# Side-chain substitutions in an antibody Fv against ribosomal protein uL6

The target is large ribosomal subunit protein uL6: MSRVAKNPVKLPSGVEVKFAGQQLSVKGAKGTLELNVHSSVEVTEESGELRFVARNGDQQARAMAGTTRALVNNMVQGVSQGFERKLQLVGVGYKAQAKGTVLNLALGFSHPVDYELPAGITAETPSQTDILIKGIDKQLVGQVAAEIRDFRPPEPYKGKGVRYADEVVRRKEAKKK

The starting Fv, with its heavy chain (HC) and light chain (LC) each numbered sequentially, is: VH: QVQLVQSGAEVKKPGSSVKVSCKASGGSIFFATISWVRQAPGQGLEWMGWILQLYVKTNYAQKFQGRVIITADESSNTAYMELNSLKSEDTAVYYCAKQDFGGDILNPSPDTLYLDIWGQGTMVTVSS VL: DIVLTQTPLSLPVSLGDQASISCRSSQSLLSSKRRKRLHWYLQKPGQSPKLLIYKLSNLASGVPDRFSGSGSGTDFTLKISRVEAEDLGVYFCSQSDIPEPLTFGAGTKLELK

Modelled complex:
């Protein structure tokens, strides 16, 4: 009975899906992503939705159907809306500037850091202290953001360094009593 | 236990092609990065490329771009490396190697590539 | 591409000696994530390479604790506190800067004097 992942993936306007056997191609305004669907899972398209069905009743095939649904949902979001991660620089003299495929960082080292962005990733610097990492590949966006933060992670007292915009960095208030 | 078993030694003429197979047992190649590395006699290790079958991605070393084709087949749990336009300098042992994602299927690109499980190697000799 | 330079290329030792093998990267590895992209392999005579140390300092399964890895900046070191006969072979450092290609050093042969 539960051979189908519970929630279908809805295809937004402008997103196309193609099948070549078990190979799935998802194309949208921001690009194209591809996935090989495991042989235990069937993917069907009906009425602008993708459904993920385990080909048999075993627990492994059902788990794979759910995992496949999650992967494809990320692909659909990536090619339509995109993924992004925002970073902030905290500290006197820390600055960032996006220059084409390179993100230039002044982080208090003896030389500026020039970070070459991988293919499929773009960076924007809305201010000298804000960095926006964008791409259609959710995992790659996260990897790039984490690497940039890791050049100078926030220190535990004043939070000086590179942090995620939504990150809580301060350790704790001193206790007096 | 995971094992990678490669096809047997081959002797080839210059200008021909070779296709080496790498069959996995005890684990799936579908969710793994499979790399190909070669070693000329008496020399160091040279990475040729990798395949990540789940995301339909390949990456080839610049030296081999245009001559190497890396593929994988889920049903046989086998990866392949084909090297075209062979030269005497291509005489080497060819290894396949595997890195699993440790069950993190939603994180398909490893943060770093280290080759955990290696095949036994396939000697390819290119001579006239 | 990142170039990894290993020194020495040959390291003669006696059993029980302390040994130290160097790997230098052409790119300064300022972030901890980039330093953790350095790995070490051992290839014993007639065998496939085997993973020895991954992510800078983690011992692969079954590797004895006489092995250690460390480093910062451009300079990385593998140390063996007391060389045993099964430690002889060629040591390779490697680095992968995802999504970039994997790079190997030229190797250091650990051999009996």
């Amino acid at each position: 009975m539960s051979r189908v992942a519970k929630n279908p993936v809805k295809l937004p306007s402008g997103v196309e899906v193609k099948f070549a056997g078990q190979q799935l191609s998802v194309k949208g305004a921001k690009g194209t992503l591809e996935l090989n669907v495991h042989s235990s899972v069937e993917v069907t398209e009906e009425s602008g939705e993708l459904r993920f069905v385990a080909r048999n009743g075993d627990q492994q095939a059902r788990a794979m159907a759910g995992t496949t649904r999650a992967l494809v949902n990320n692909m659909v979001q990536g090619v339509s809306q995109g993924f992004e991660r925002k970073l902030q620089l905290v500290g006197v003299g820390y600055k960032a500037q996006a220059k084409g495929t390179v993100l230039n960082l002044a982080l208090g080292f003896s030389h500026p850091v020039d970070y070459e962005l991988p293919a499929g990733i773009t960076a924007e610097t809305p201010s000298q202290t804000d960095i926006l990492i964008k791409g259609i590949d959710k995992q790659l966006v996260g990897q790039v953001a984490a690497e940039i933060r890791d050049f100078r992670p926030p220190e535990p007292y004043k939070g000086k360094g590179v942090r995620y915009a939504d990150e809580v960095v301060r350790r704790k208030e001193a206790k007096k009593k | 236990q995971v094992q990678l078993v490669q096809s047997g030694a081959e002797v080839k003429k210059p200008g021909s092609s070779v296709k080496v197979s790498c069959k996995a047992s005890g684990g799936s190649i579908f969710f793994a990065t499979i790399s190909w590395v070669r070693q000329a006699p008496g020399q160091g290790l040279e990475w040729m490329g990798w395949i990540l079958q789940l995301y339909v991605k390949t990456n080839y070393a610049q030296k081999f771009q245009g001559r190497v084709i890396i593929t994988a087949d889920e049903s046989s749990n086998t990866a392949y490396m084909e090297l075209n336009s062979l030269k005497s300098e291509d005489t080497a042992v060819y290894y396949c190697a595997k890195q699993d994602f440790g069950g993190d299927i939603l994180n398909p690109s490893p943060d770093t590539l280290y080759l955990d499980i290696w095949g036994q190697g396939t000697m390819v000799t290119v001579s006239s | 591409d990142i170039v990894l330079t290993q020194t020495p290329l040959s390291l003669p030792v006696s059993l029980g000696d302390q040994a130290s093998i160097s790997c230098r990267s052409s790119q300064s590895l300022l972030s901890s994530k980039r330093r953790k992209r350095l790995h070490w392999y051992l290839q014993k005579p007639g065998q496939s390479p085997k993973l020895l140390i991954y992510k800078l300092s983690n011992l692969a399964s079954g590797v004895p604790d006489r092995f250690s890895g460390s480093g910062s900046g451009t300079d990385f070191t593998l140390k063996i506190s007391r060389v045993e006969a099964e430690d002889l072979g060629v040591y390779f450092c490697s680095q992968s800067d995802i999504p970039e290609p994997l790079t190997f050093g030229a190797g250091t042969k650990l051999e009996l004097k």

All structures and changes in binding described here are predicted by computation, and none has been measured.

## 1. HC F30N and LC L30S

The starting design is the first reference. Its HC Phe30, in CDR-H1, rests against target Asn36, Val37 and His38, while LC Leu30, in CDR-L1, contacts target Phe109. With both replaced by small polar residues, predicted affinity decreases.

HC Asn30 only grazes target Asn36, and LC Ser30 has no persistent partner. Lost nonpolar packing is a likely cause, although the cost cannot be divided between the substitutions.

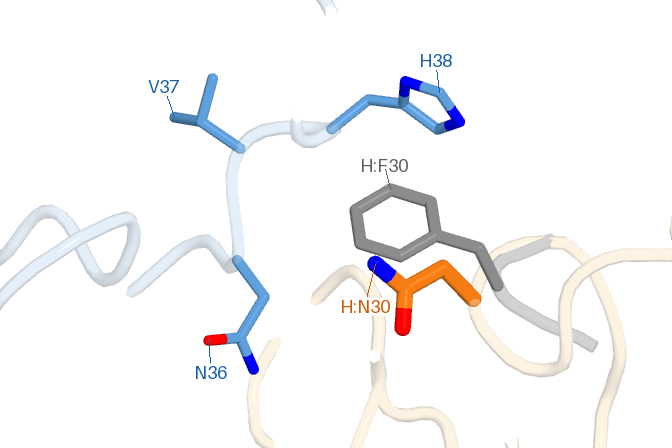
HC F30N beside target Asn36, Val37 and His38, with the old side chain in gray, the new one in orange and target residues in blue. Each close-up shows one of several predicted models, with close polar atoms joined by dashes; the text follows the consensus of the predictions, so the two can differ.

## 2. HC L106V and LC S31N

HC Leu106, in CDR-H3, packs against Leu71 on a target helix, and LC Ser31 lies against target Asp150 and Phe151. Changing them to valine and asparagine is predicted to be neutral, so the reference stands.

The shorter HC Val106 scarcely reaches target Thr67 and Leu71. LC Asn31 keeps the serine's contacts and adds a hydrogen bond to the backbone of target Glu147. A loss and a gain may cancel, or both may be minor.

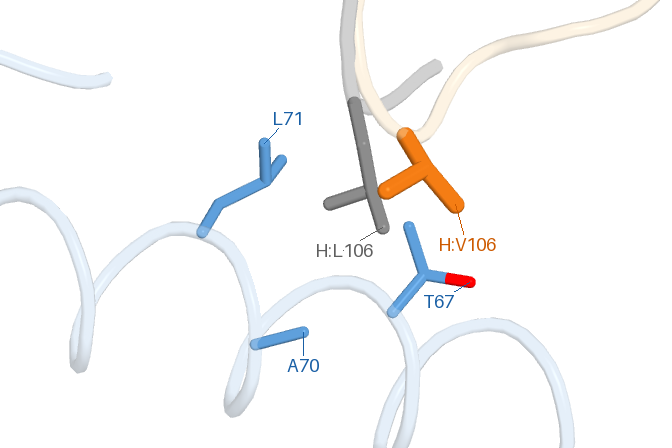
HC L106V with target Thr67, Ala70 and Leu71.

## 3. HC I105L

This substitution moves the branch point of HC Ile105, a CDR-H3 residue that touches target Thr67. Predicted affinity is essentially unchanged, and isoleucine is retained.

HC Leu105 makes the same contact, which suggests that this helical surface accepts either aliphatic shape.

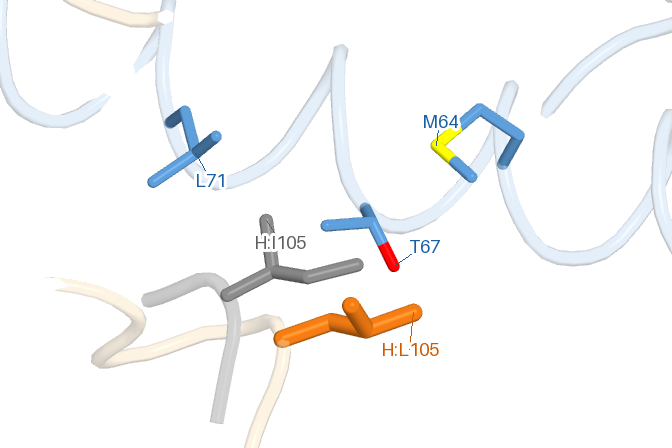
HC I105L with target Met64, Thr67 and Leu71.

## 4. HC Y55G

HC Tyr55, in CDR-H2, lies against target Leu35 and Leu71. The glycine mutant is expected to be a far weaker binder and is discarded.

No reliable bound structure emerges, so its contacts are unknown. Glycine presumably leaves the target leucines uncovered, and its flexibility may also loosen the loop.

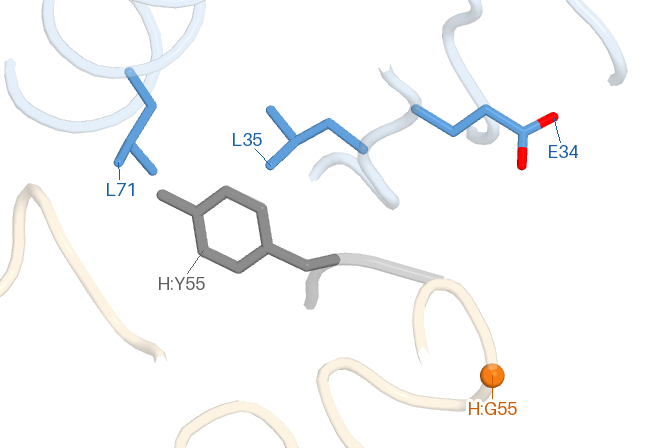
HC Y55G, laid onto the reference pose, with target Glu34, Leu35 and Leu71.

## 5. HC F30V and LC P99K

Here valine replaces HC Phe30, which covers target Asn36 through His38, and lysine replaces LC Pro99, a CDR-L3 residue that touches target Pro118. The pair is predicted to be strongly deleterious and is not kept.

The mutant cannot be placed on the target with confidence. Valine may be too short to span the aromatic ring's site, while lysine removes proline's backbone constraint and brings charge to a nonpolar contact. Either could be responsible.

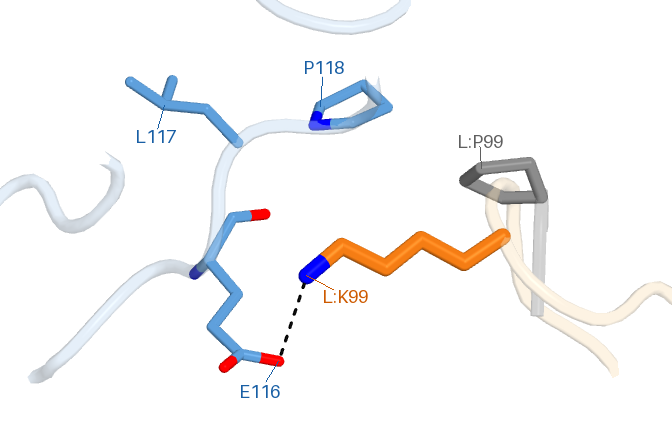
LC P99K with target Glu116, Leu117 and Pro118.

## 6. HC S109T

HC Ser109, in CDR-H3, hydrogen-bonds through its backbone to target Gln139. Threonine leaves predicted affinity about where it was, and the reference keeps serine.

The bond persists with HC Thr109, whose extra methyl group apparently fits without adding anything useful.

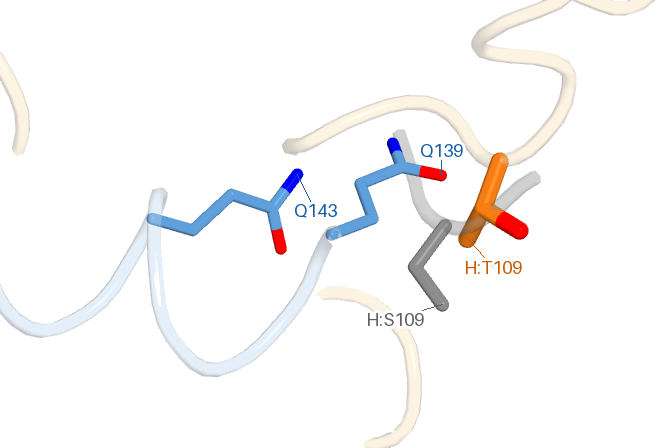
HC S109T with target Gln139 and Gln143.

## 7. HC I105K and LC K33G

HC Ile105 contacts target Thr67, while LC Lys33, in CDR-L1, packs against target Asp150 and bonds to it through the backbone. When they become lysine and glycine, respectively, predicted affinity decreases sharply. Neither substitution is carried forward.

The binding mode is too uncertain to assign contacts. Plausible costs are a charge at an aliphatic contact in the HC and the loss of a positive LC side chain beside an acidic target helix.

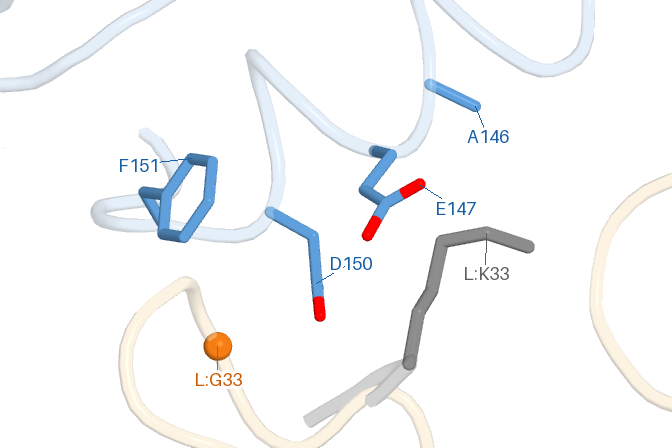
LC K33G, superimposed on the reference pose, with target Ala146, Glu147, Asp150 and Phe151.

## 8. HC V56K

Lysine replaces HC Val56, which sits in CDR-H2 against the target strand residues Gln23, Glu34, Leu35 and Asn36. This mutant is expected to be a weaker binder, so valine stays.

HC Lys56 keeps only the Asn36 contact and forms no salt bridge with target Glu34. The Fv shifts, moving HC Phe31 from target His38 to Thr67 and Leu71 and breaking the salt bridge between HC Lys57 and target Asp137. A compact side chain seems to seat this loop better than a long, charged one.

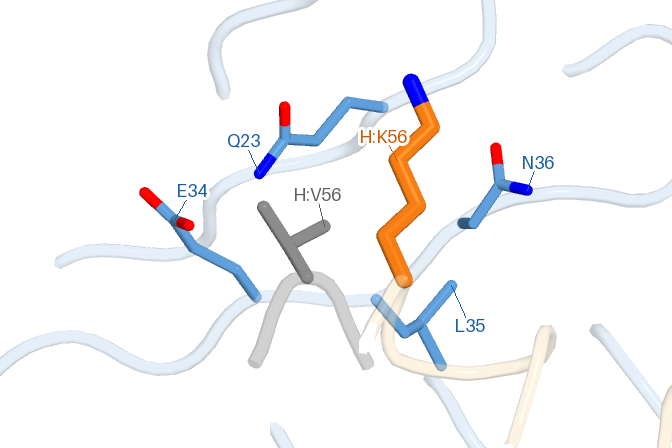
HC V56K with target Gln23, Glu34, Leu35 and Asn36.

## 9. HC Y55L and LC S32R

HC Tyr55 covers target Leu35 and Leu71, whereas LC Ser32 only brushes target Asp150. Introducing leucine and arginine, respectively, causes a large decrease in predicted affinity, and the reference is unchanged.

No dependable model of the complex results. Leucine may supply too little of the ring's packing, or arginine may crowd CDR-L1 despite the nearby negative charge.

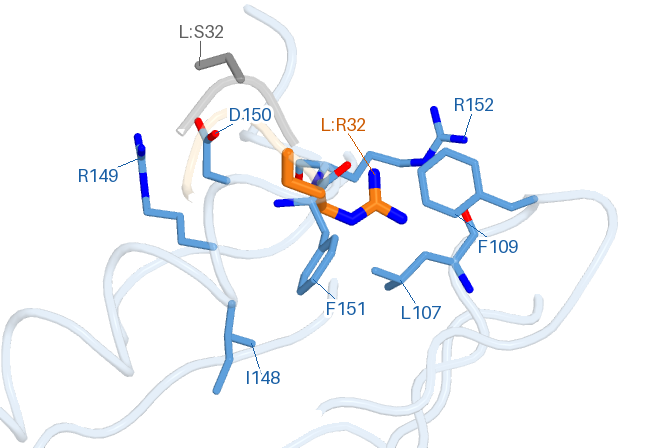
LC S32R, overlaid on the reference pose, with target Leu107, Phe109 and Ile148 through Arg152.

## 10. HC F30Y and HC Y55L

This mutant adds a hydroxyl to HC Phe30, which lies along target Asn36 through His38, and puts leucine in place of HC Tyr55, the neighbor of target Leu35 and Leu71. Predicted affinity increases, and the mutant becomes the reference.

HC Tyr30 packs against target Val37 and His38 and hydrogen-bonds to the backbone of Asn36 and His38. HC Leu55 makes only marginal contact with target Glu34, Leu35 and Leu71. The new hydrogen bonds could explain the gain, but this comparison does not separate the substitutions.

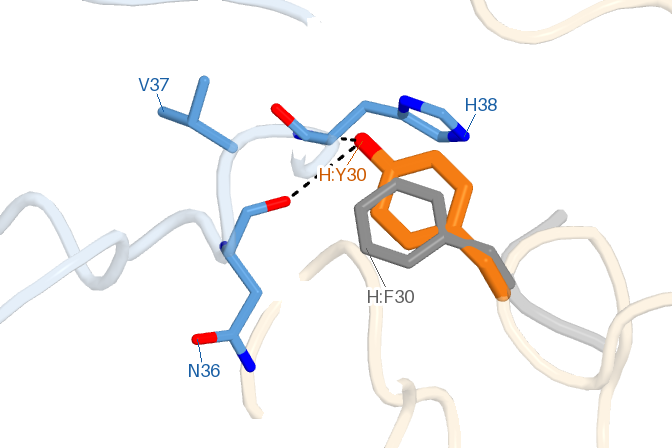
HC F30Y with target Asn36, Val37 and His38.

## 11. HC-bound reference with LC K33R

In the current reference, LC Lys33 lies along target Ala146, Glu147 and Asp150, with a backbone hydrogen bond to Asp150. Arginine is predicted to be beneficial and is carried into a new reference.

LC Arg33 preserves these contacts and adds a salt bridge to target Glu147. Since the charge is unchanged, the advantage probably comes from the reach and broad bonding edge of the guanidinium group.

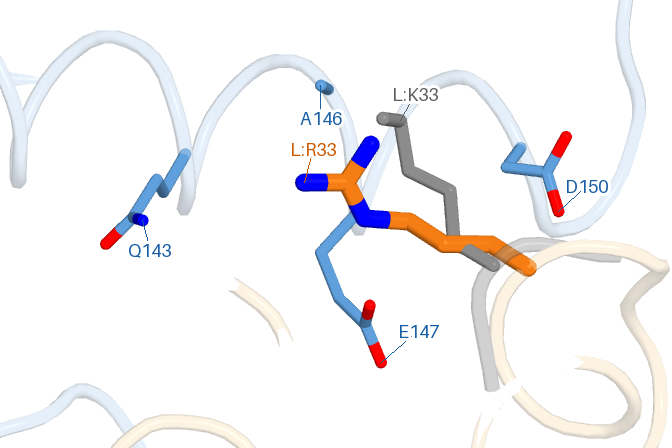
LC K33R with target Gln143, Ala146, Glu147 and Asp150.

## 12. LC S32Y

LC Ser32 now makes a backbone hydrogen bond to target Asp150. Replacing it with tyrosine is predicted to be deleterious, and serine is retained.

LC Tyr32 hardly meets Asp150. Nearby, LC Ser31 loses its hydrogen bond to that residue, and LC Arg34 leaves target Phe151. A bulky side chain may disturb the fit of CDR-L1, which would also be consistent with mutant 9.

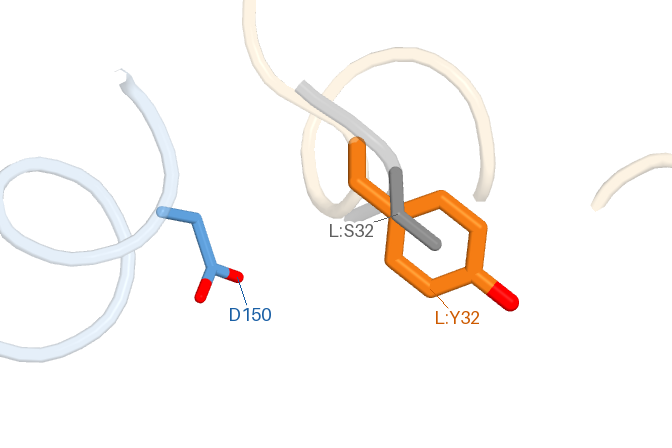
LC S32Y with target Asp150.

## 13. HC L54I and HC P110I

HC Leu54 packs against target Leu35 and forms a main-chain hydrogen bond with Asn36, while HC Pro110 lightly touches target Gln143. With isoleucine at both positions, the mutant is expected to bind more weakly and is set aside.

HC Ile54 keeps the hydrogen bond but trades target Leu35 for Leu71. HC Ile110 remains peripheral, yet adjacent Ser109 loses its backbone bonds to target Gln139 and Gln143. Proline may have shaped CDR-H3 for those bonds, although the altered packing at position 54 could also matter.

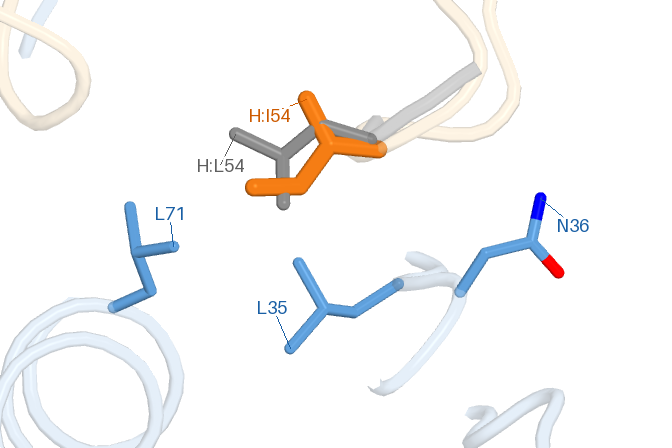
HC L54I with target Leu35, Asn36 and Leu71.

## 14. HC Y30F

This substitution removes the hydroxyl from HC Tyr30, which packs along target Asn36 through His38 and bonds to their backbone. Predicted affinity decreases greatly, so tyrosine stays.

HC Phe30 still touches target Asn36 and His38, but the hydrogen bonds and Val37 contact disappear. Farther away, HC Ser109 and LC Ser31 also lose bonds, though Ser109 gains another to target Gln143. This single substitution isolates the hydroxyl, which appears to anchor the Fv, at least when HC position 55 is leucine. Mutant 9 also paired Phe30 with Leu55, so its result cannot be blamed on LC Arg32 alone.

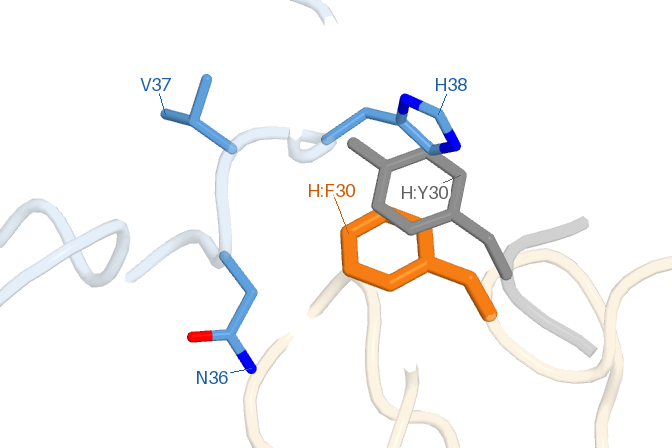
HC Y30F with target Asn36, Val37 and His38.

## 15. HC I34T and HC S109D

HC Ile34, in CDR-H1, has no lasting target contact, whereas HC Ser109 hydrogen-bonds to target Gln139 and Gln143. Changing them to threonine and aspartate is predicted to be highly deleterious, and the reference stands.

Neither new residue engages the target steadily, and HC Tyr30 loses contact with target Val37. Aspartate may be poorly accommodated where neutral serine and threonine fit, while HC Thr34 could weaken the internal support of CDR-H1. Their effects are not separable.

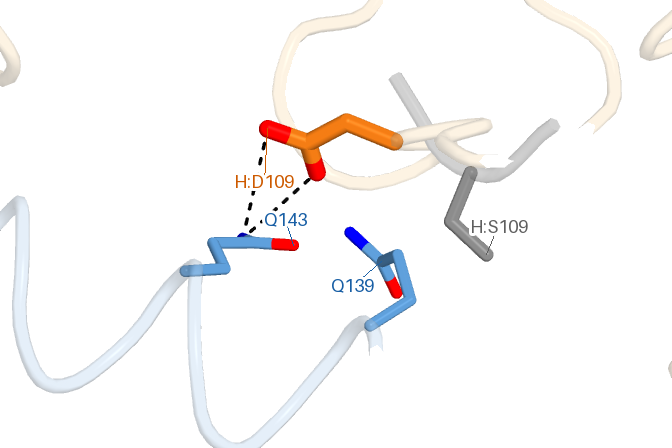
HC S109D with target Gln139 and Gln143.

## The resulting design

The best design is mutant 11, which carries HC F30Y, HC Y55L and LC K33R. It has a confidently modelled interface and is expected to be a much stronger binder than the starting Fv.

Its sequence is: VH: QVQLVQSGAEVKKPGSSVKVSCKASGGSIYFATISWVRQAPGQGLEWMGWILQLLVKTNYAQKFQGRVIITADESSNTAYMELNSLKSEDTAVYYCAKQDFGGDILNPSPDTLYLDIWGQGTMVTVSS VL: DIVLTQTPLSLPVSLGDQASISCRSSQSLLSSRRRKRLHWYLQKPGQSPKLLIYKLSNLASGVPDRFSGSGSGTDFTLKISRVEAEDLGVYFCSQSDIPEPLTFGAGTKLELK

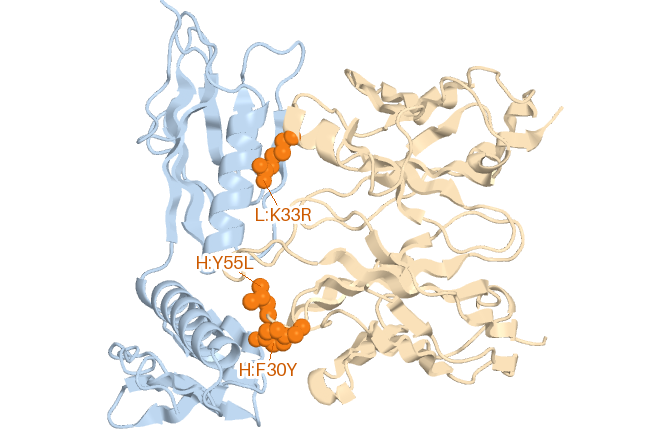
The whole final complex, with the target in pale blue, the Fv in pale orange and the side chains that differ from the start as orange spheres.

## What the predictions favor

Along target residues 34 to 38, the predictions favor tyrosine at HC 30, combining ring packing with hydrogen bonds to the target backbone. Leucine at HC 54 and compact valine at HC 56 fit the adjoining strand. Leucine at HC 55 is supported only alongside Tyr30. Aliphatic residues at HC 105 and 106 suit the helix bearing target Thr67 and Leu71.

On the helix running from target Gln139 to Phe151, the predictions favor a small, neutral hydroxyl residue at HC 109, serine at LC 32 and arginine at LC 33. That arginine joins LC Arg34 and Arg37 in pairing with target Glu147.

The substitutions to avoid, each predicted to be deleterious on its own, are HC Y30F, Y55G and V56K, and LC S32Y. Small residues at HC or LC 30, lysine at HC 105 or LC 99, aspartate at HC 109, glycine at LC 33 and loss of HC Pro110 also warrant caution, though the evidence against them comes only from double mutants.